# Mutating a minibinder against an MmcQ/YjbR family protein

Target, an MmcQ/YjbR family DNA-binding protein from Chloroflexota: MPESPRPTPRKKATPKPPTDPFERARLLCLAFPEVIERPSHGEPAFFVKGKLFVTFSVDHHHDGEEALWIKAAPGVQEMLIDDDPEHYYRPPYVGPSGGVAARMNRKAIPWEDIEALIRDAWMLAAPKRLVATLPPPDD

Starting binder, 68 residues: MIKLLKVLSRIYIIIIYFMKQFNPKYLLEAYYKIMERQLKKFMSDEEAKDYIESVKEYLEKKFKEKKQ

Here is the predicted structure of the unmutated complex.
């Protein structure tokens, strides 16, 4: 019988990423300050201070894909699609305003890039004072 | 040539938009990596890398000069 061996959890622990890509994406979104998960049009969505930055598309009813719909700066959608059309496409609804879809139902999901894109999405949605509480990325 | 200018224009737009939101320290590695990969379609790996490094240096200098 498996047991829960964590009577005193330490924040320094780095658990393995989930095998379900949507659960992995959920953890990435929730790692940022003041993120709230709640439904948007029947799908999980992630907000900071009332601003949407990531939506899941998990049930195929919207565009026949399983994907994250990620808020992005102008021009990023086209560059991602041009760079990697296997994993990125223009979603409905948020696509006309620049959002990009990252497919979760493909092999070799580019998690390092997607993690950075989720961080960008949060920073675009969050107030500047909240962004300033993050450590800057190291060079 | 026209396709290269289109990529350069997109790089410029992304950087200016993002820089209006934050200082250059918050420009994320994903955007630089994407921009570099796009440039590699039109130039050598070394040339693309040098271009992106020049952009980073220019933006850092520009931000420091814009102290008000």
């Amino acid at each position: 019988m498996p047991e829960s061996p964590r009577p005193t959890p330490r924040k320094k622990a780095t658990p393995k990423p989930p095998t379900d890509p949507f659960e992995r994406a959920r953890l990435l979104c929730l790692a940022f300050p003041e993120v709230i998960e709640r439904p948007s049009h029947g799908e999980p969505a992630f907000f900071v201070k009332g601003k949407l930055f990531v939506t899941f598309s998990v049930d195929h009813h919207h565009d026949g894909e399983e994907a994250l719909w990620i808020k992005a700066a102008p021009g990023v959608q086209e560059m991602l699609i041009d760079d990697d059309p296997e994993h990125y496409y223009r979603p409905p609804y948020v696509g006309p305003s620049g959002g990009v879809a990252a497919r979760m139902n493909r092999k070799a999901i580019p998690w390092e890039d997607i993690e950075a894109l989720i961080r960008d999405a949060w920073m675009l949605a969050a107030p500047k004072r909240l962004v300033a509480t993050l450590p800057p990325p190291d060079d | 040539m026209i396709k290269l200018l289109k990529v350069l224009s997109r790089i410029y737009i992304i950087i200016i938009y993002f820089m209006k939101q934050f200082n250059p320290k918050y420009l994320l590695e994903a955007y630089y990596k994407i921009m570099e990969r796009q440039l590699k379609k039109f130039m050598s790996d070394e040339e693309a890398k040098d271009y992106i490094e020049s952009v980073k240096e220019y933006l850092e200098k520009k931000f420091k000069e814009k102290k008000q």

The target site combines a helical stretch around Val76 and Met79, another running from Asp113 to Leu124, and nearby loops. Acidic residues, including Asp82, Asp83 and Asp120, lie among its nonpolar side chains. The binder meets it with two helices and their connecting loop: Ile14 on the first helix touches target Val76 and Met79, Phe18 in the loop touches target Leu124, and Tyr31 on the second helix hydrogen-bonds to target Asp120.

All structures and binding outcomes here are computed predictions, and none comes from an experiment. Each variant is made by mutating the running best, initially the starting binder, and is compared with it.

## Variant 1

Mutating isoleucine 14 to leucine, alanine 30 to leucine and isoleucine 34 to asparagine makes the binder far less likely to bind, by the model. The variant cannot be placed reliably. Ile14 had rested against target Gly75, Val76 and Met79, and Ile34 against Met79, while Ala30 only grazed the target. Altered shape, added bulk or a polar amide on this nonpolar surface could each be responsible. The starting design remains the running best.

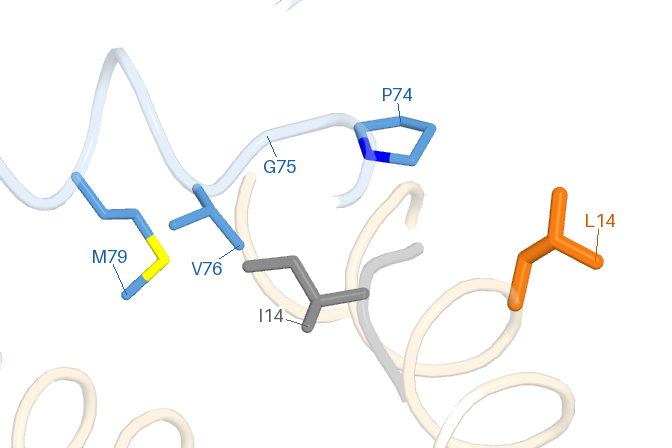
Isoleucine 14 to leucine, overlaid on the earlier pose, with the old side chain gray, the new one orange and target Pro74, Gly75, Val76 and Met79 blue. Here and below, any dashes link polar atoms that lie close in one sampled model; some don't hold up in repeat predictions, and the text doesn't count them.

## Variant 2

With alanine 30 to glycine and glutamine 38 to isoleucine, both on the second helix, the model finds binding far more likely. Gly30 makes a backbone hydrogen bond to target Asp120, perhaps because losing the methyl group allows a closer approach. Ile38 trades glutamine's hydrogen bond to the target Met79 backbone for packing against Met79 and Asp83. Binder Lys6 also gains a salt bridge to target Asp82, although Tyr31 loses a hydrogen bond to Asp120. Both mutations are carried forward in the new running best.

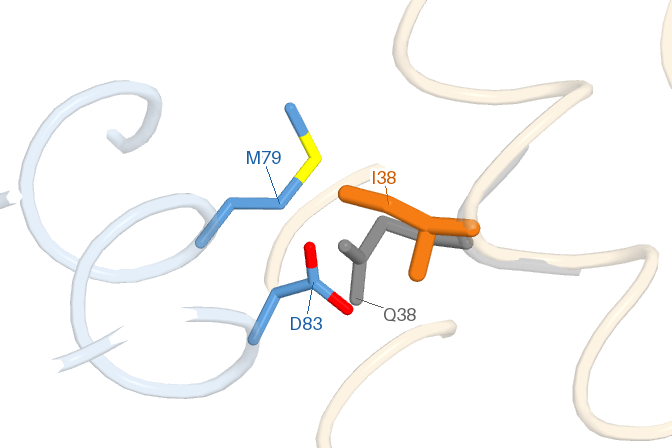
Glutamine 38 to isoleucine, beside target Met79 and Asp83.

## Variant 3

Leucine 27 to glutamine and isoleucine 34 to glutamate leave the binder much less likely to bind, by the model, and no dependable pose emerges. In the running best, loop residue Leu27 touches target Met123, and Ile34 now lies against target Asp113, Ala116 and Leu117. Both mutations make a nonpolar contact polar, and Glu34 may also be repelled by Asp113. Neither is kept.

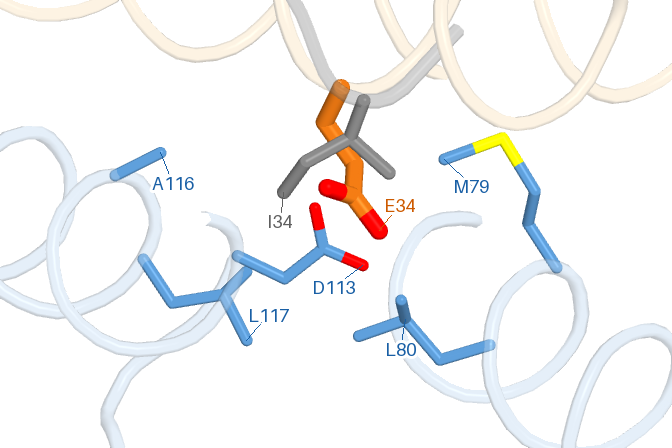
Isoleucine 34 to glutamate, overlaid on the earlier pose near target Asp113, Ala116 and Leu117.

## Variant 4

Leucine 27 to phenylalanine, isoleucine 34 to leucine and methionine 35 to phenylalanine sharply lower the modelled likelihood of binding. Phe27 lets go of target Met123. Leu34 keeps target Asp113 but exchanges Ala116 and Leu117 for Leu80, while Phe35 touches Met79 as methionine did. Binder Gly30 loses its bond to Asp120. All the replacements are hydrophobic, so the trouble is probably shape. The variant is dropped.

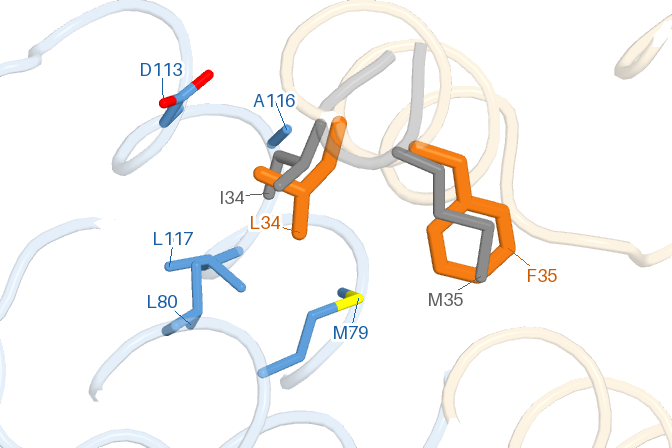
Isoleucine 34 to leucine and methionine 35 to phenylalanine, with target Met79, Leu80, Asp113, Ala116 and Leu117.

## Variant 5

The variant with tyrosine 17 to lysine, glutamate 29 to proline and glutamate 36 to arginine is more likely to bind, by the model. Lys17 keeps target Pro74 but gives up Ala73. In the loop, Pro29 touches target Met123 and Pro137, where glutamate touched Arg119 and Pro137. Position 36 has no lasting target contact before or after. Proline may stiffen the loop, and the added positive charge may suit the acidic site, but these effects cannot be separated. All three mutations enter the running best.

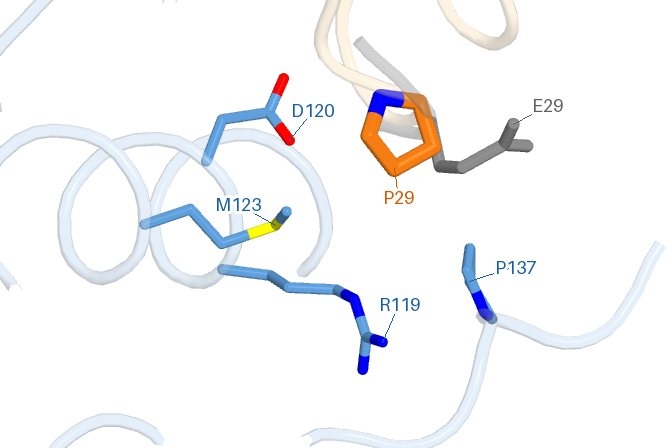
Glutamate 29 to proline, near target Arg119, Asp120, Met123 and Pro137.

## Variant 6

Binding becomes more likely, by the model, with leucine 28 to arginine and methionine 35 to isoleucine. Leu28 lay against target Asp120, Met123 and Leu124. Arg28 instead reaches target Pro137, forms a salt bridge with Asp139 and makes a backbone hydrogen bond to Arg119. The pose shifts, and binder Phe18 gains Asp120 and Met123, apparently taking over surface the leucine vacated. Ile35 retains the contact with target Met79. The pair is adopted into the running best.

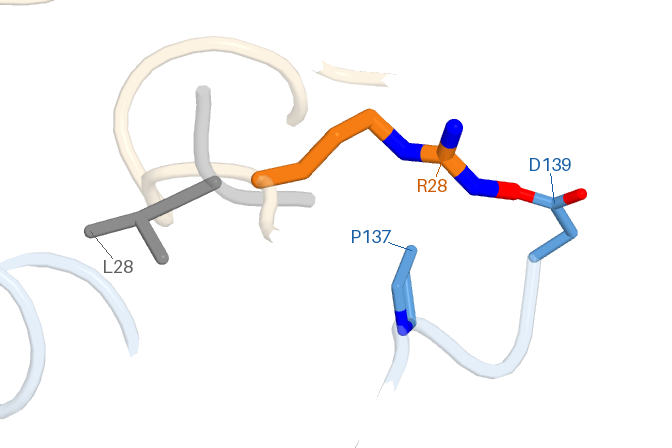
Leucine 28 to arginine, with target Pro137 and Asp139.

## Variant 7

Phenylalanine 22 to tyrosine, leucine 27 to asparagine and tyrosine 32 to arginine together give a binder that the model rates far less likely to bind. Tyr22 keeps target Met123, hydrogen-bonds to its backbone and adds Val131. However, where Leu27 spanned target Met123, Val131 and Leu134, Asn27 reaches only Val131, suggesting that a small amide covers this hydrophobic patch poorly. Neither residue at position 32 holds a target contact. The running best is unchanged.

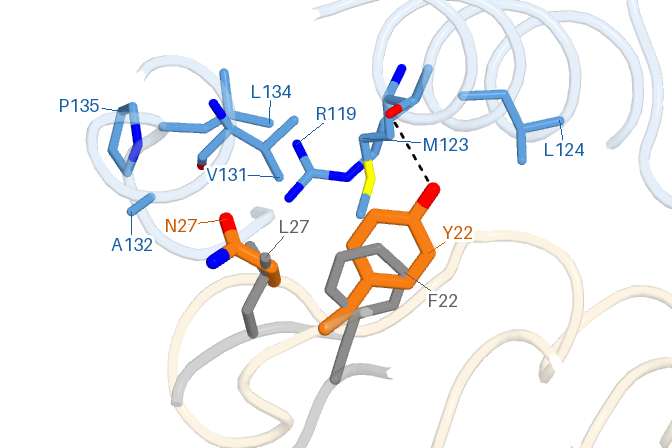
Leucine 27 to asparagine and phenylalanine 22 to tyrosine, near target Met123, Val131 and Leu134.

## Variant 8

Leucine 27 to asparagine and tyrosine 32 to arginine, this time with Phe22 intact, again make binding far less likely in the model. The loss therefore does not require Tyr22. Asn27 hydrogen-bonds to the target Val131 backbone but still forfeits Met123 and Leu134. That lost packing is a plausible cause, though Arg32 could disturb the binder's own fold. Both mutations are discarded.

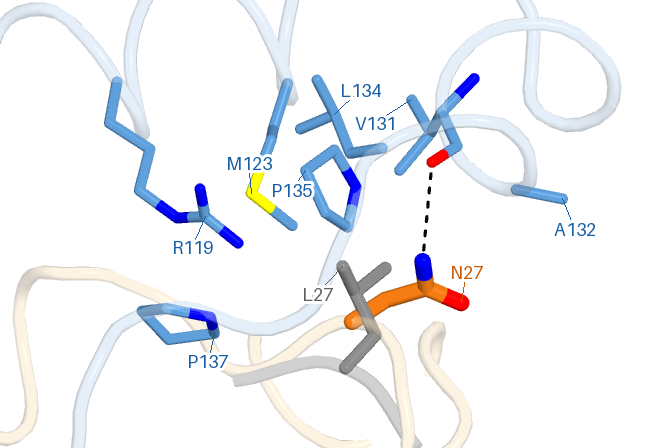
Leucine 27 to asparagine, with target Met123, Val131 and Leu134.

## Variant 9

After arginine 10 to glutamine and phenylalanine 18 to threonine, the binder is much less likely to bind, by the model. On the first helix, Gln10 keeps target Met79, leaves Glu78 and hydrogen-bonds to Asp82. Phe18 had covered target Ala73, Asp120, Met123 and Leu124, whereas Thr18 merely brushes Ala73. Binder Leu27 also loses Met123 and Leu134, so the ring may help seat the whole loop. The running best stands.

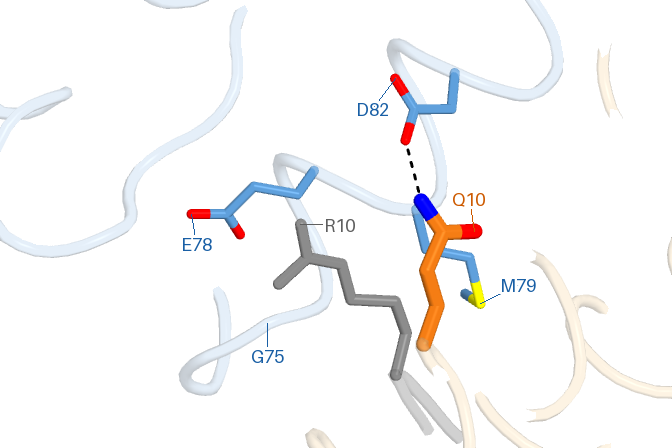
Arginine 10 to glutamine, near target Glu78, Met79 and Asp82.

## Variant 10

Pairing arginine 10 to glutamine with phenylalanine 22 to tyrosine leaves the binder about as likely to bind, by the model. Gln10 again trades target Glu78 for a hydrogen bond to Asp82, and Tyr22 adds Val131 to its Met123 contact. Glutamine thus seems tolerated, which points to Thr18 as the main problem in variant 9. With no clear gain, the pair is not retained.

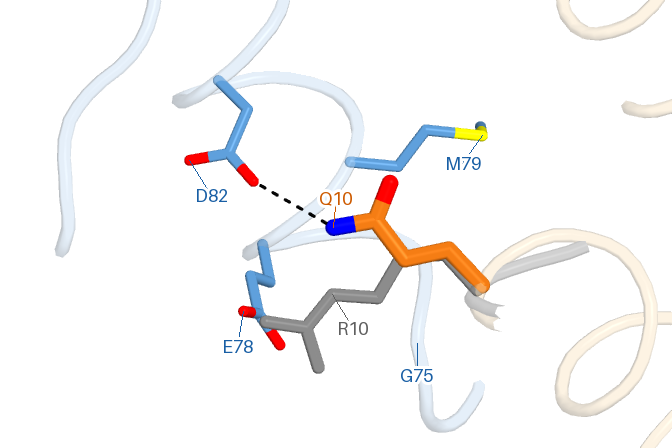
Arginine 10 to glutamine, beside target Gly75, Glu78, Met79 and Asp82.

## Variant 11

The model judges phenylalanine 22 to tyrosine with arginine 28 to leucine far less likely to bind. Leu28 returns to target Asp120 and Leu124, abandoning the salt bridge to Asp139. Binder Phe18 loses Asp120 and Met123, and Tyr22 only skims target Leu124. Since Tyr22 was tolerated in variant 10, removing the arginine is the likelier cause. Neither mutation goes forward.

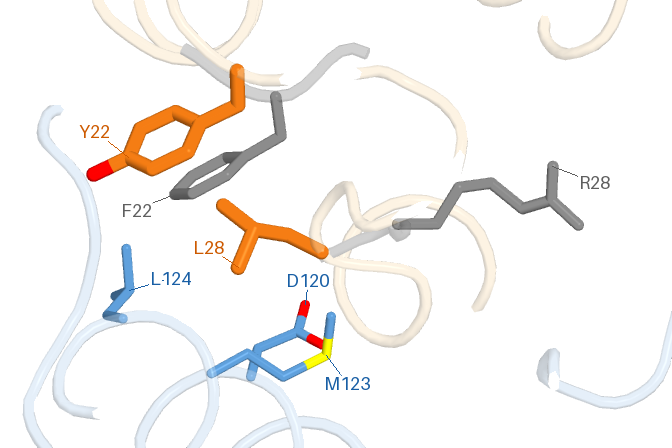
Arginine 28 to leucine and phenylalanine 22 to tyrosine, with target Asp120, Met123 and Leu124.

## Variant 12

Arginine 28 to tyrosine and arginine 37 to glycine bring a large fall in the predicted likelihood of binding. Tyr28 settles against target Asp120, Met123 and Leu124, and binder Phe18 again loses Asp120 and Met123, as though the rings compete for one surface. Gly37 removes the salt bridge to target Asp113 and may loosen the second helix. Either mutation could account for the result, and the running best keeps both arginines.

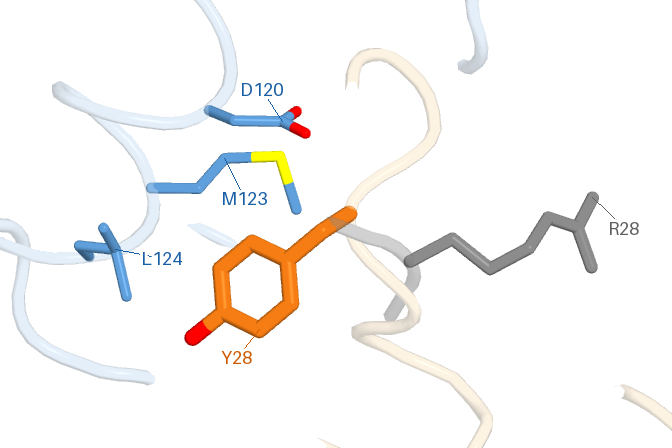
Arginine 28 to tyrosine, near target Asp120, Met123 and Leu124.

## Variant 13

With phenylalanine 18 to tryptophan and isoleucine 34 to leucine, binding is far less likely, by the model. Trp18 hydrogen-bonds to the target Pro74 backbone but loses all of phenylalanine's packing, and Leu34 loses target Ala116. The pose shifts, separating binder Ile14 from target Val76. Slightly larger or differently branched side chains may be enough to unseat this interface. The variant is set aside.

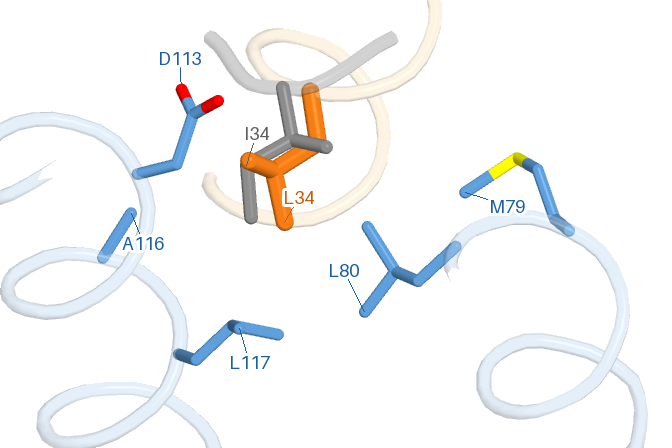
Isoleucine 34 to leucine, among target Asp113, Ala116 and Leu117.

## Variant 14

Phenylalanine 18 to histidine and arginine 37 to tyrosine make the binder far less likely to bind, by the model, which settles on no trustworthy pose. Histidine offers a smaller, more polar ring to target Met123 and Leu124, and tyrosine cannot replace arginine's charge pairing with target Asp113. Both are plausible liabilities, and neither is kept.

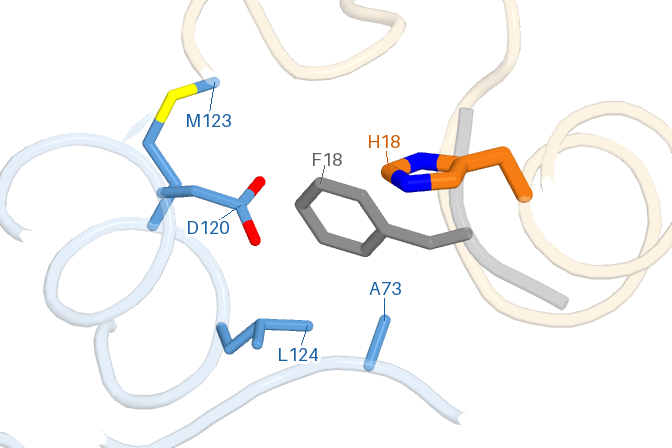
Phenylalanine 18 to histidine, with target Ala73, Asp120, Met123 and Leu124.

## Variant 15

The modelled likelihood of binding hardly moves with glutamine 21 to glutamate and phenylalanine 22 to tyrosine. Gln21 only grazed target Lys128, whereas Glu21 forms a salt bridge with it, and Tyr22 touches Val131 as well as Met123. These extra loop contacts yield no evident gain, perhaps because water competes for an exposed charge pair. The running best stays.

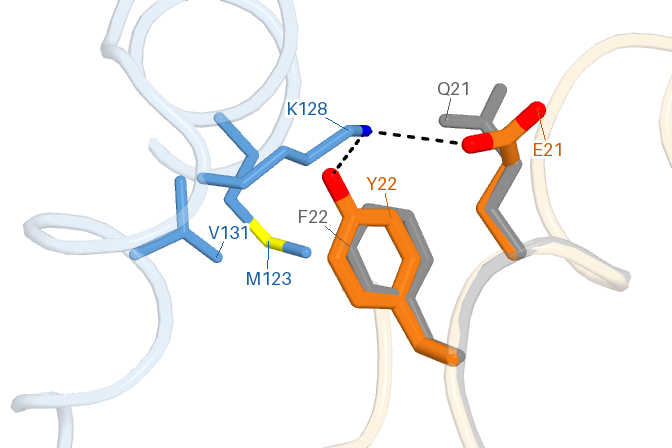
Glutamine 21 to glutamate and phenylalanine 22 to tyrosine, near target Met123, Lys128 and Val131.

## Variant 16

A binder carrying isoleucine 14 to methionine and tyrosine 31 to leucine is much less likely to bind, by the model. Met14 keeps target Gly75 but loses Val76 and Met79. Tyr31 had hydrogen-bonded to the target Ala73 backbone and nestled against Ala73, Val76, Leu117 and Asp120; Leu31 retains only its backbone bond to Asp120. The pose shifts, probably because both helices lose their hold around Val76. These mutations are dropped.

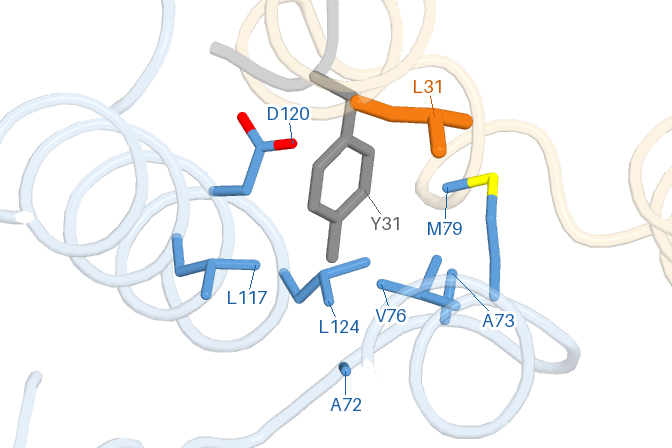
Tyrosine 31 to leucine, with target Ala73, Val76, Leu117 and Asp120.

## Variant 17

Phenylalanine 22 to tyrosine, arginine 28 to leucine and tyrosine 31 to threonine greatly reduce the model's likelihood of binding. Thr31 hydrogen-bonds to target Asp120 but lacks the ring's reach to Ala73, Val76 and Leu117. In the shifted pose, Leu28 again gives up target Asp139 and Tyr22 drifts out of contact. The first two mutations already fared poorly in variant 11, so the cost of Thr31 is uncertain. None is retained.

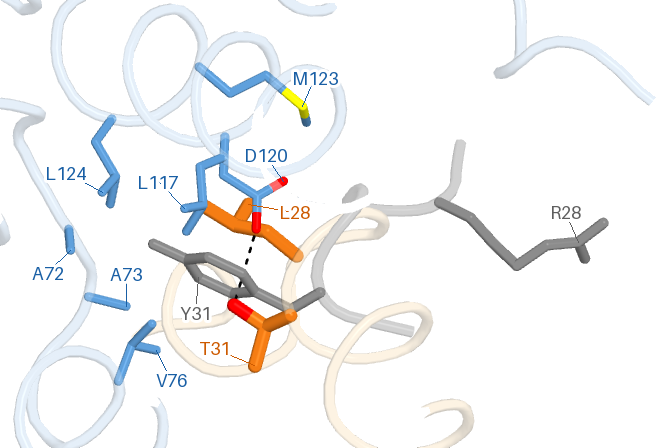
Tyrosine 31 to threonine and arginine 28 to leucine, near target Ala73, Val76, Asp120 and Leu124.

## Variant 18

Phenylalanine 18 to isoleucine with isoleucine 34 to lysine is far less likely to bind, by the model, and its placement is unresolved. Ile18 lacks the flat ring that lay across target Met123 and Leu124. Lys34 might complement target Asp113, but it also brings a charge to nonpolar Ala116 and Leu117. The running best is unchanged.

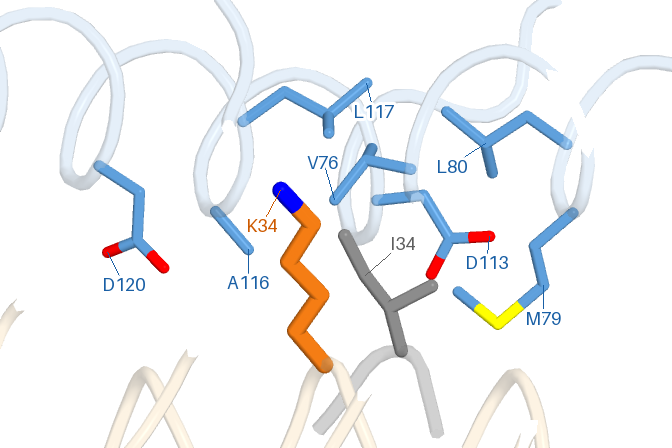
Isoleucine 34 to lysine, overlaid on the earlier pose near target Asp113, Ala116 and Leu117.

## The final design

Variant 6 is the overall best: MIKLLKVLSRIYIIIIKFMKQFNPKYLRPGYYKIIRRILKKFMSDEEAKDYIESVKEYLEKKFKEKKQ

It carries Lys17, Arg28, Pro29, Gly30, Ile35, Arg36 and Ile38. By the model, it is far more likely to bind than the starting design, and its interface is predicted with confidence.

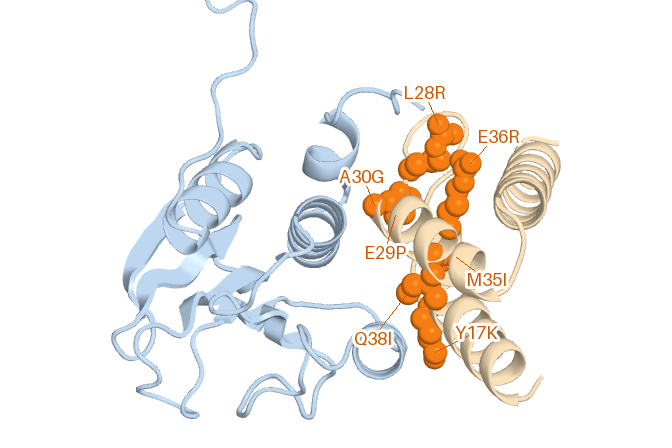
The whole final complex, with the target pale blue, the binder pale orange and side chains that differ from the start as orange spheres.

## What this target wants

The predictions favor a closely fitted hydrophobic center, although the grouped mutations make each position's role an inference. Binder Phe18 supplies a flat ring for target Met123 and Leu124, and Tyr31 combines packing near Val76 with a hydrogen bond to Ala73. Branched aliphatic residues complete the fit: Ile14, Ile35 and Ile38 around target Met79, Ile34 against Ala116 and Leu117, and Leu27 across Met123, Val131 and Leu134. Glycine at binder position 30, preceded by proline, appears to suit the close approach to target Asp120.

Around this center, the predictions favor positive side chains facing the target's aspartates: Lys6 with Asp82, Arg28 with Asp139, Arg37 with Asp113 and Lys41 with Asp83. Binder positions 10, 21 and 22 appear more forgiving.

The changes they disfavor are polar residues at binder positions 27 and 34, replacement of the rings at 18 and 31, and hydrophobic residues at 28 that may crowd Phe18. Even conservative swaps at 14 and 34 occur only in variants predicted to be far less likely to bind, and a new hydrogen bond does not appear to repay the loss of central packing.